The target is ribonuclease HII from Cyanophyceae.

Target sequence: MPITPTLEQESRLWQQGLSRVAGVDEVGRGCWAGPVVAAAVVLPPGLAQADQIPLVRDSKTLNARQRQALAPQIMSQCLRWGLGLATVTEIDWLNIQQATYLAMQRALEQVTPWDYALVDGTLSAKTNLGGAWQAIVRGDTQCYSIACAAILAKVSRDQWLSHLGHRYPEYGWERNKGYGTREHQQALQRLGVTPWHRQSFGPIRAIGFGRGKGEPDRC

Starting nanobody binder, numbered sequentially along the chain: QVQLVESGGGLVQAGGSLRLSCAASGFTIYTYAMAWYRQAPGKEREWVAAIVSSLGVTRYADSVKGRFTISRDNAKNTVYLQMNSLKPEDTAVYYCNVQLFRPGLRVESYWGQGTQVTVSA

Backbone model:
């Protein structure tokens, strides 16, 4: 049976009197270039299944045009929504897992106040997100609010990478969004790394150091 | 107005210690990655250490591990760099840095003016 996100977890929390439930997801953990981005989405309490936007589902099953069309609909449905990021520098300083938590913290700060967070994936129980939370494995396929957050994060990060790709057109970022495609790998071999490459990632370390320490990230 | 002000630099003999301070204003340091960098004459600026208070995480460049300790006092909105067992190659201007995040996924980087550390043989 296909897995479609529902409001079951959100409704359980709403029935407990937690009216501001945030769904959280991130995008870009596996990329060779660019930031990791998270989104937080707070839906109106008591939102009915009939009011779910029909195409909201795992962002991997949607094309870019579908995601772009859904994003404004999701934004208009939310009480609040927010984005956060962790820079390439922060990823290299910390590691990708800690940088992802930081992006999530930053997204949740944009939707303050919130009562409870439903967070995609697995997190250490000790992770501080600024309030009460629980992890939902494959949450973007189970929780409607997480699926909404996944789409907002993906659309936003893709736009960011497309803008940056105009400055560095040879790496194919407008198409590959910083992932390690053949085009991206070939550009790295020919031209080397840029300040936007994640120096801590294996494929980038193998090519060499291109990002100057001390240079700020700018988008 | 975001501002970072470094202090605590000076002249010290090899093997000595110094404690640098970076006082921040215009933002609260708690969820931001605060970092120390240094730049020796004729060399590129290099990263030294970073702290993220909200995650309880610190990181160090290999050249300073075991000798330098980054810390913070959130109530004073200040980050510190305790430098022990100083060597002449630690001689540099030390800078504090933060990257602030604004709506729309924009990042702004701010630097202090720097504080000179000179380690004599």
């Amino acid at each position: 049976m296909p897995i479609t996100p529902t409001l079951e977890q959100e409704s359980r929390l709403w029935q407990q009197g937690l009216s501001r439930v945030a769904g959280v997801d991130e995008v870009g953990r596996g990329c060779w270039a660019g930031p990791v981005v998270a989104a937080a989405v707070v839906l109106p309490p008591g939102l009915a299944q009939a009011d779910q936007i029909p195409l909201v589902r795992d962002s991997k099953t949607l094309n870019a045009r579908q995601r772009q069309a859904l994003a404004p609909q999701i934004m208009s449905q939310c009480l609040r929504w927010g984005l956060g990021l962790a820079t390439v520098t922060e990823i290299d300083w910390l590691n990708i897992q800690q940088a992802t938590y930081l992006a999530m913290q930053r997204a949740l700060e944009q939707v303050t106040p919130w009562d409870y967070a439903l967070v995609d994936g697995t997190l250490s129980a000790k992770t501080n997100l600024g309030g009460a939370w629980q992890a939902i494995v494959r949450g973007d396929t189970q929780c409607y609010s997480i699926a909404c957050a996944a789409i907002l994060a993906k659309v936003s990060r893709d736009q960011w990478l497309s803008h940056l790709g105009h400055r560095y057109p040879e790496y194919g970022w407008e198409r590959n969004k910083g992932y390690g495609t053949r085009e991206h790998q070939q550009a790295l071999q020919r031209l080397g790394v840029t300040p936007w490459h994640r120096q801590s990632f294996g494929p980038i370390r193998a090519i060499g150091f291109g990002r100057g320490k001390g240079e700020p990230d700018r988008c | 107005q975001v501002q970072l002000v470094e202090s605590g630099g000076g002249l010290v003999q090899a093997g000595g210690s110094l404690r640098l301070s970076c006082a921040a204003s215009g933002f609260t340091i708690y969820t931001y990655a605060m970092a120390w960098y240094r730049q020796a004459p004729g060399k590129e600026r290099e990263w030294v250490a970073a702290i993220v208070s909200s995650l309880g995480v610190t990181r160090y460049a290999d050249s300073v591990k075991g000798r330098f300790t980054i810390s913070r006092d959130n109530a004073k909105n200040t980050v510190y760099l305790q430098m022990n067992s100083l060597k002449p190659e630690d001689t540099a201007v030390y800078y504090c840095n933060v990257q602030l995040f604004r709506p729309g996924l924009r990042v702004e980087s701010y630097w202090g003016q720097g504080t000179q550390v000179t380690v004599s043989a």

All structures and binding effects here are computed, and would take experiments to confirm.

## Trial 1

In the binder's CDR3 loop, Gln99 hydrogen-bonds to target Thr87. What does Q99H do?

Predicted binding is essentially unchanged, so the starting design remains the template, the running best on which swaps are made. His99 rests against target Thr89, perhaps offsetting the loss of the Thr87 bond and of binder Thr31's backbone bond to target Arg106.

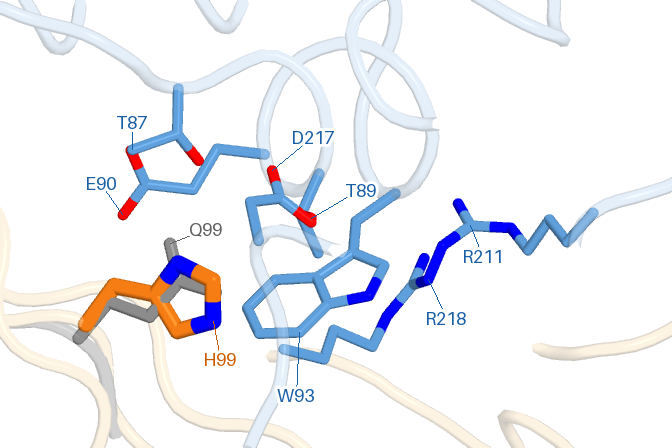
Q99H near target Thr87, Thr89, Glu90 and Trp93, with the old side chain gray, the new one orange and target residues blue. In every panel, a dashed line is a polar contact in that particular model; the description keeps to bonds found in a majority of the models.

## Trial 2

Binder Ala33 touches target Glu90 and Trp93, Gln99 bonds to target Thr87, and Val107 meets target Leu85 and Thr87. How do A33K, Q99L and V107R fare together?

They come out far behind in the prediction, with no reliable binding arrangement. Long, charged side chains may fit poorly at these contacts, but no single swap can be blamed.

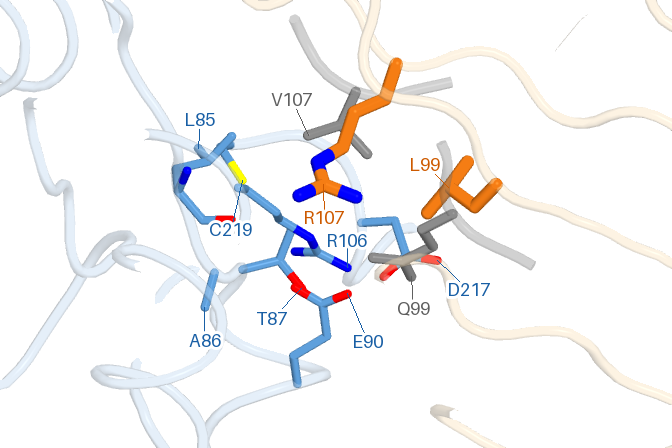
V107R and Q99L near target Leu85, Thr87 and Glu90.

## Trial 3

Besides the Gln99 and Val107 contacts at target Thr87, binder Phe101 lies against target Leu85 and Arg106. What follows from Q99H, F101S and V107Y?

Predicted binding is improved, and this becomes the template. His99 bonds to target Thr87 and touches Thr89, while Tyr107 keeps valine's contacts and reaches target Trp196. Ser101 only grazes phenylalanine's former partners, suggesting that a large ring is unnecessary there.

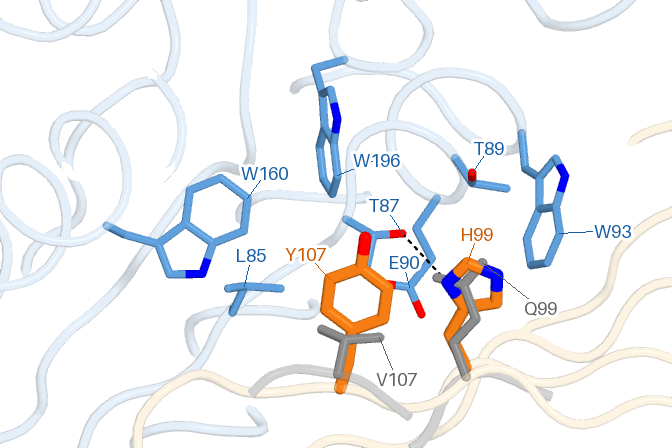
Q99H and V107Y near target Leu85, Thr87, Thr89 and Trp196.

## Trial 4

Binder Tyr107 touches target Leu85, Thr87 and Trp196. What happens on reversing that swap with Y107V?

The prediction is about level, and the template keeps Tyr107. Val107 gives up target Trp196, and binder His99 loses its Thr87 bond. Since Q99H alone is also neutral, the previous gain probably comes from F101S, alone or together with His99.

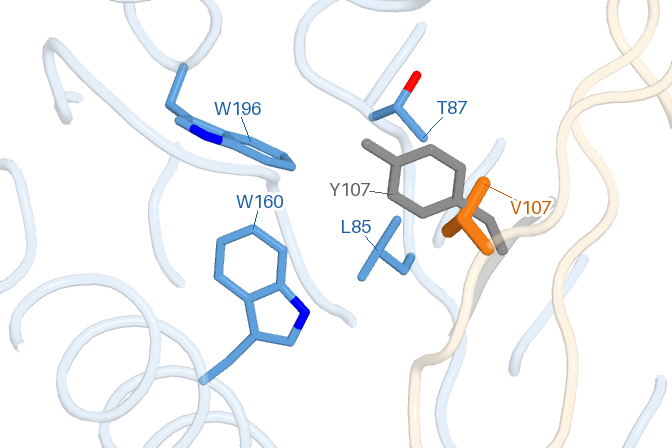
Y107V near target Leu85, Thr87 and Trp196.

## Trial 5

In CDR2, binder Arg59 leans on target Leu94 and hydrogen-bonds to its backbone. How does R59Y fare?

It is computed to be strongly unfavorable, and its contacts cannot be modelled with confidence. A rigid ring probably cannot reach the backbone as flexible arginine does.

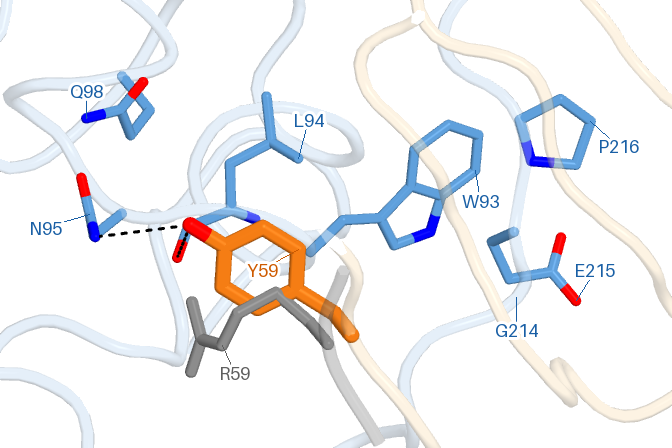
R59Y near target Trp93, Leu94 and Asn95.

## Trial 6

Binder Ser54 hydrogen-bonds to target Gln105 and, through its backbone, to target Asn128. What is the effect of S54H?

Predicted binding is sharply reduced, with no dependable placement of the nanobody. Histidine may be too bulky for a site where small serine allows close polar contacts.

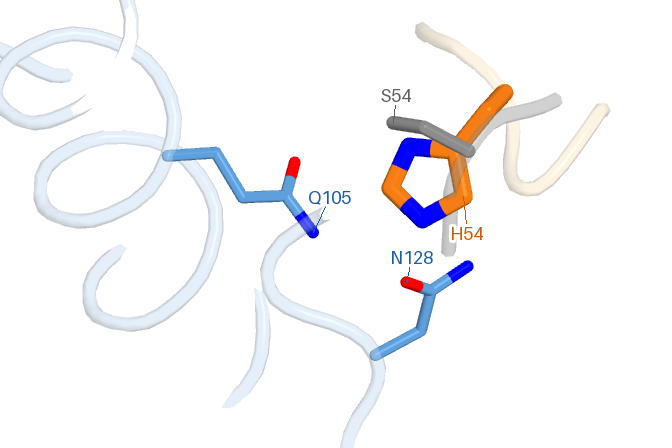
S54H near target Gln105 and Asn128.

## Trial 7

Binder Leu55 nestles among target Gln98, Tyr101 and Gln105. What does L55F do?

The swap is predicted to destabilize the complex greatly, and no trustworthy structure emerges. Both side chains are hydrophobic, so the likely problem is shape: a broad ring replaces a branched chain against the target helix.

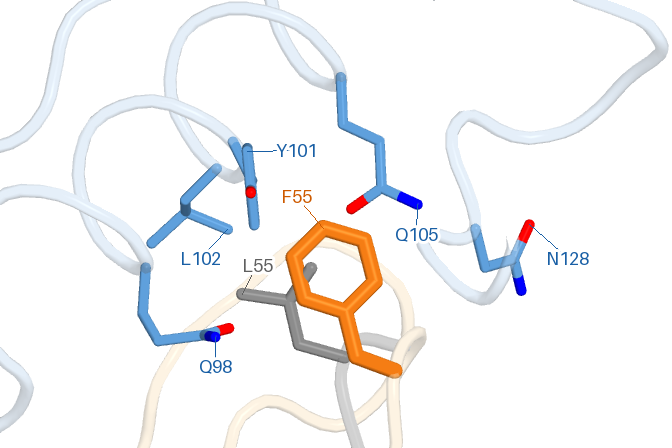
L55F near target Gln98, Tyr101, Leu102 and Gln105.

## Trial 8

In CDR1, binder Tyr32 only brushes target Arg106. How does Y32D compare?

It comes out far ahead in the prediction and joins the template. Asp32 also only brushes Arg106, but binder Thr31 now touches target Gln105, Ser54 adds a backbone bond to that residue, and Leu55 reaches target Leu102. Negative charge near arginine may help, or removing the ring may let neighboring loops settle.

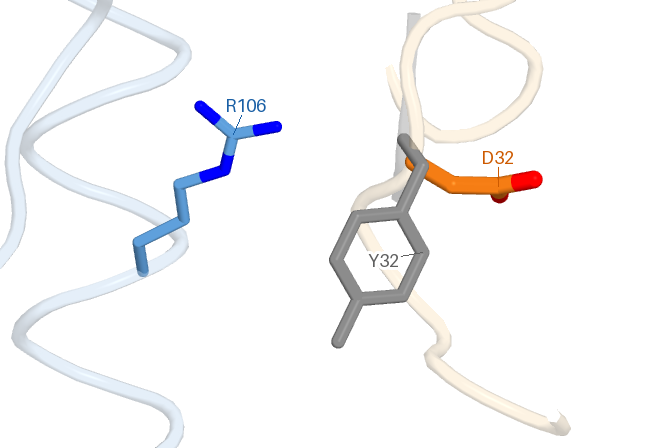
Y32D near target Arg106.

## Trial 9

Binder Ala35 and Asn97 sit against target Trp93, while Arg59 bonds to the backbone of target Leu94. What comes of A35I, R59Y and N97Y?

The combination is computed to be highly unfavorable, leaving the binding geometry uncertain. R59Y could account for this, given trial 5, although crowding around Trp93 may contribute.

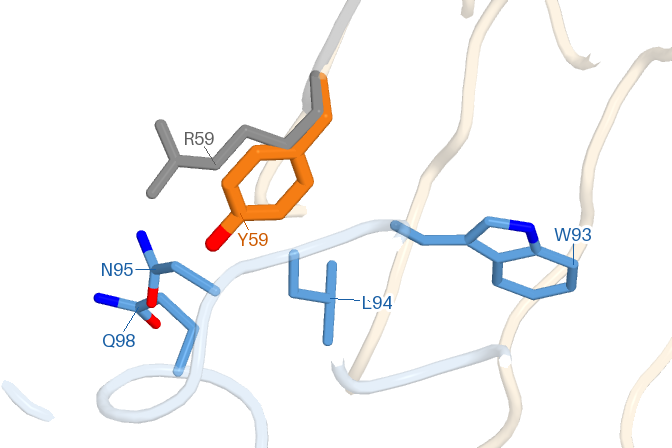
R59Y near target Trp93 and Leu94, with the variant laid onto the earlier design's pose.

## Trial 10

Binder Tyr30 bonds to target Asn128, binder Arg106 grazes target Leu85 and Cys219, and binder Ser109 pairs backbones with target Asp217. How do Y30R, R106G and S109E fare?

Predicted binding is reduced. Arg30 forms a salt bridge with target Glu109, but the other new residues make no steady contact, and binder Tyr107 lets go of target Pro216 and Cys219. The losses may together outweigh the salt bridge.

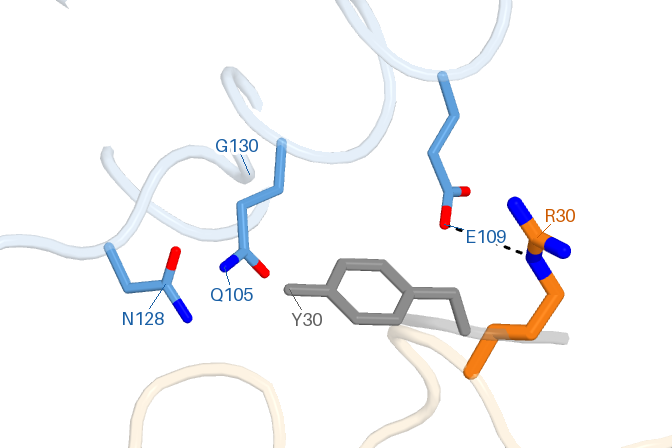
Y30R near target Glu109 and Asn128.

## Trial 11

Binder Thr31 bonds to target Arg106 and Glu109, Leu55 lines the target helix around Leu102, and Tyr107 meets target Thr87 and the tail around Asp217. What do T31N, L55Y and Y107R do?

They fall far behind in the prediction, and the nanobody shifts. Asn31 keeps the Glu109 bond but loses Arg106, while Tyr55 bonds to target Tyr101's backbone but leaves Gln98 and Gln105. Arg107 forms a salt bridge with target Glu90 yet sits near the like charge of target Arg106. Repulsion and extra bulk may both disturb the fit.

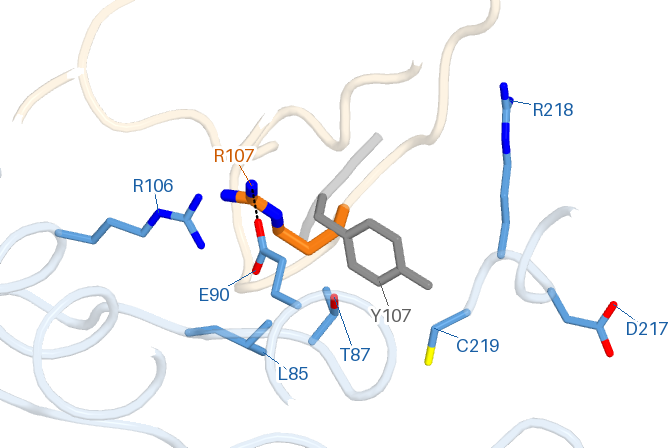
Y107R near target Thr87, Glu90 and Arg106.

## Trial 12

With Asp32 in the template, binder Tyr107 touches target Thr87, Asp217 and Cys219 and bonds to target Pro216's backbone. What does Y107V do in this setting?

It is computed to be favorable and is carried into the template. Val107 touches only Thr87, binder His99 switches its hydrogen bond from target Thr87 to Glu90, and binder Leu105 loses a backbone bond to target Trp160. The charged partner may suit histidine better. The same swap is neutral in trial 4, so its value appears to depend on context.

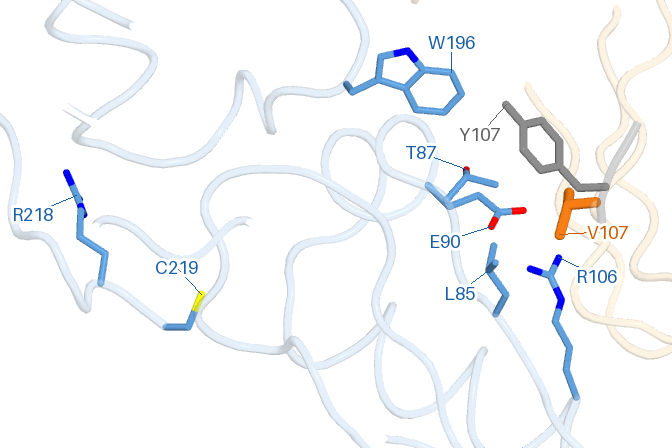
Y107V near target Thr87, Glu90 and Cys219.

## Trial 13

Binder Ala33 abuts target Glu90 and Trp93, Ser101 touches target Arg106, and the binder's own Arg106 has no lasting contact. What follows from A33I, S101R and R106D?

Predicted binding is greatly reduced, and no credible arrangement results. Ile33 may crowd Trp93 and Arg101 may repel target Arg106, though neither is tested separately.

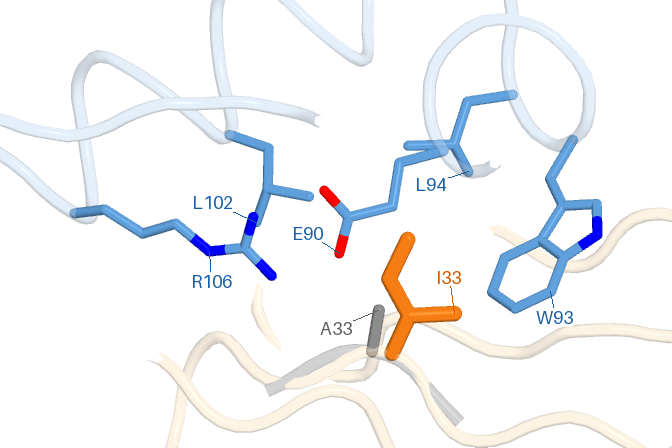
A33I near target Glu90, Trp93 and Leu94.

## Trial 14

Binder Asp32 skims target Arg106, Ser54 bonds to target Gln105 and Asn128, and Leu105 tucks against target Val37, Leu83, Gly84, Leu85 and Ser156. How do D32M, S54N and L105W fare?

They are predicted to destabilize the complex severely. Met32 has no steady partner, Asn54 loses the Gln105 bonds, and Trp105 reaches target Trp160 but leaves Val37, Gly84 and Leu85. Binder Thr31 and Ser101 also lose target Arg106. Any of these losses could contribute.

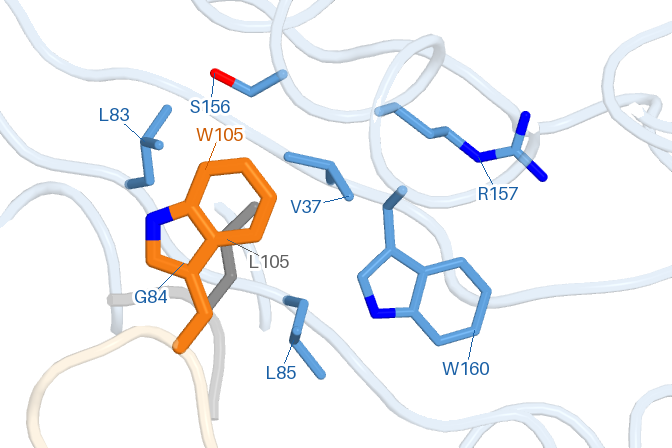
L105W near target Val37, Leu83, Leu85 and Trp160.

## Trial 15

Binder Arg59 lies along target Trp93 and Leu94, bonding to the latter's backbone. What does reversing its charge with R59D do?

The variant comes out behind in the prediction. Asp59 forms a salt bridge with target Lys213, which binder Trp47 now also touches, but arginine's contacts disappear and binder Thr31 packs less against target Arg106. Aspartate is short and cannot donate arginine's hydrogen bond, which likely explains the cost.

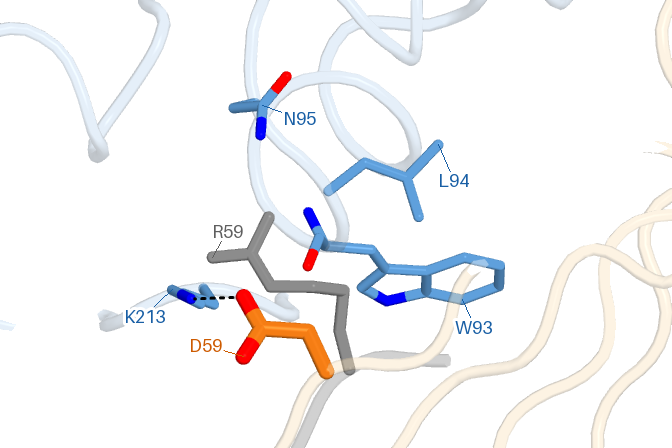
R59D near target Trp93, Leu94 and Lys213.

## What the predictions favor

The best design, from trial 12, carries Y32D, Q99H and F101S. It comes out far ahead of the start in the prediction, with a confidently modelled interface.

Final sequence: QVQLVESGGGLVQAGGSLRLSCAASGFTIYTDAMAWYRQAPGKEREWVAAIVSSLGVTRYADSVKGRFTISRDNAKNTVYLQMNSLKPEDTAVYYCNVHLSRPGLRVESYWGQGTQVTVSA

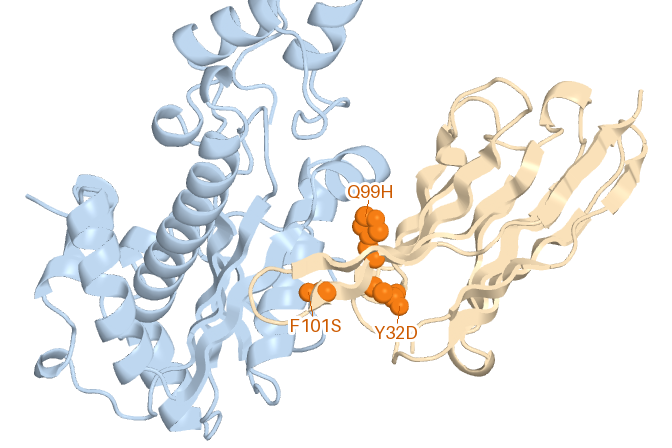
The final complex, with the target pale blue, the binder pale orange and side chains that differ from the start as orange spheres.

The predictions favor a binder that cradles target Trp93 with small Ala33, Ala35 and Ala50 and aromatic Tyr37 and Trp47. Nearby, binder Arg59 supplies a long hydrogen-bond donor for target Leu94's backbone, and His99 bonds to target Glu90.

Along the target helix from Gln98 to Glu109, they favor small polar residues at binder positions 31, 54 and 101, aspartate at 32 and leucine at 55. Binder Leu105 covers the hydrophobic patch around target Leu83 and Leu85, and compact valine suffices at 107.

The clearest things to avoid are rings at binder positions 54 and 55 and replacing Arg59. Extra bulk at 33, 35 or 105 and positive charge near target Arg106 also look unfavorable, though only combined swaps test them. A new salt bridge is no guarantee of better predicted binding when existing contacts are lost.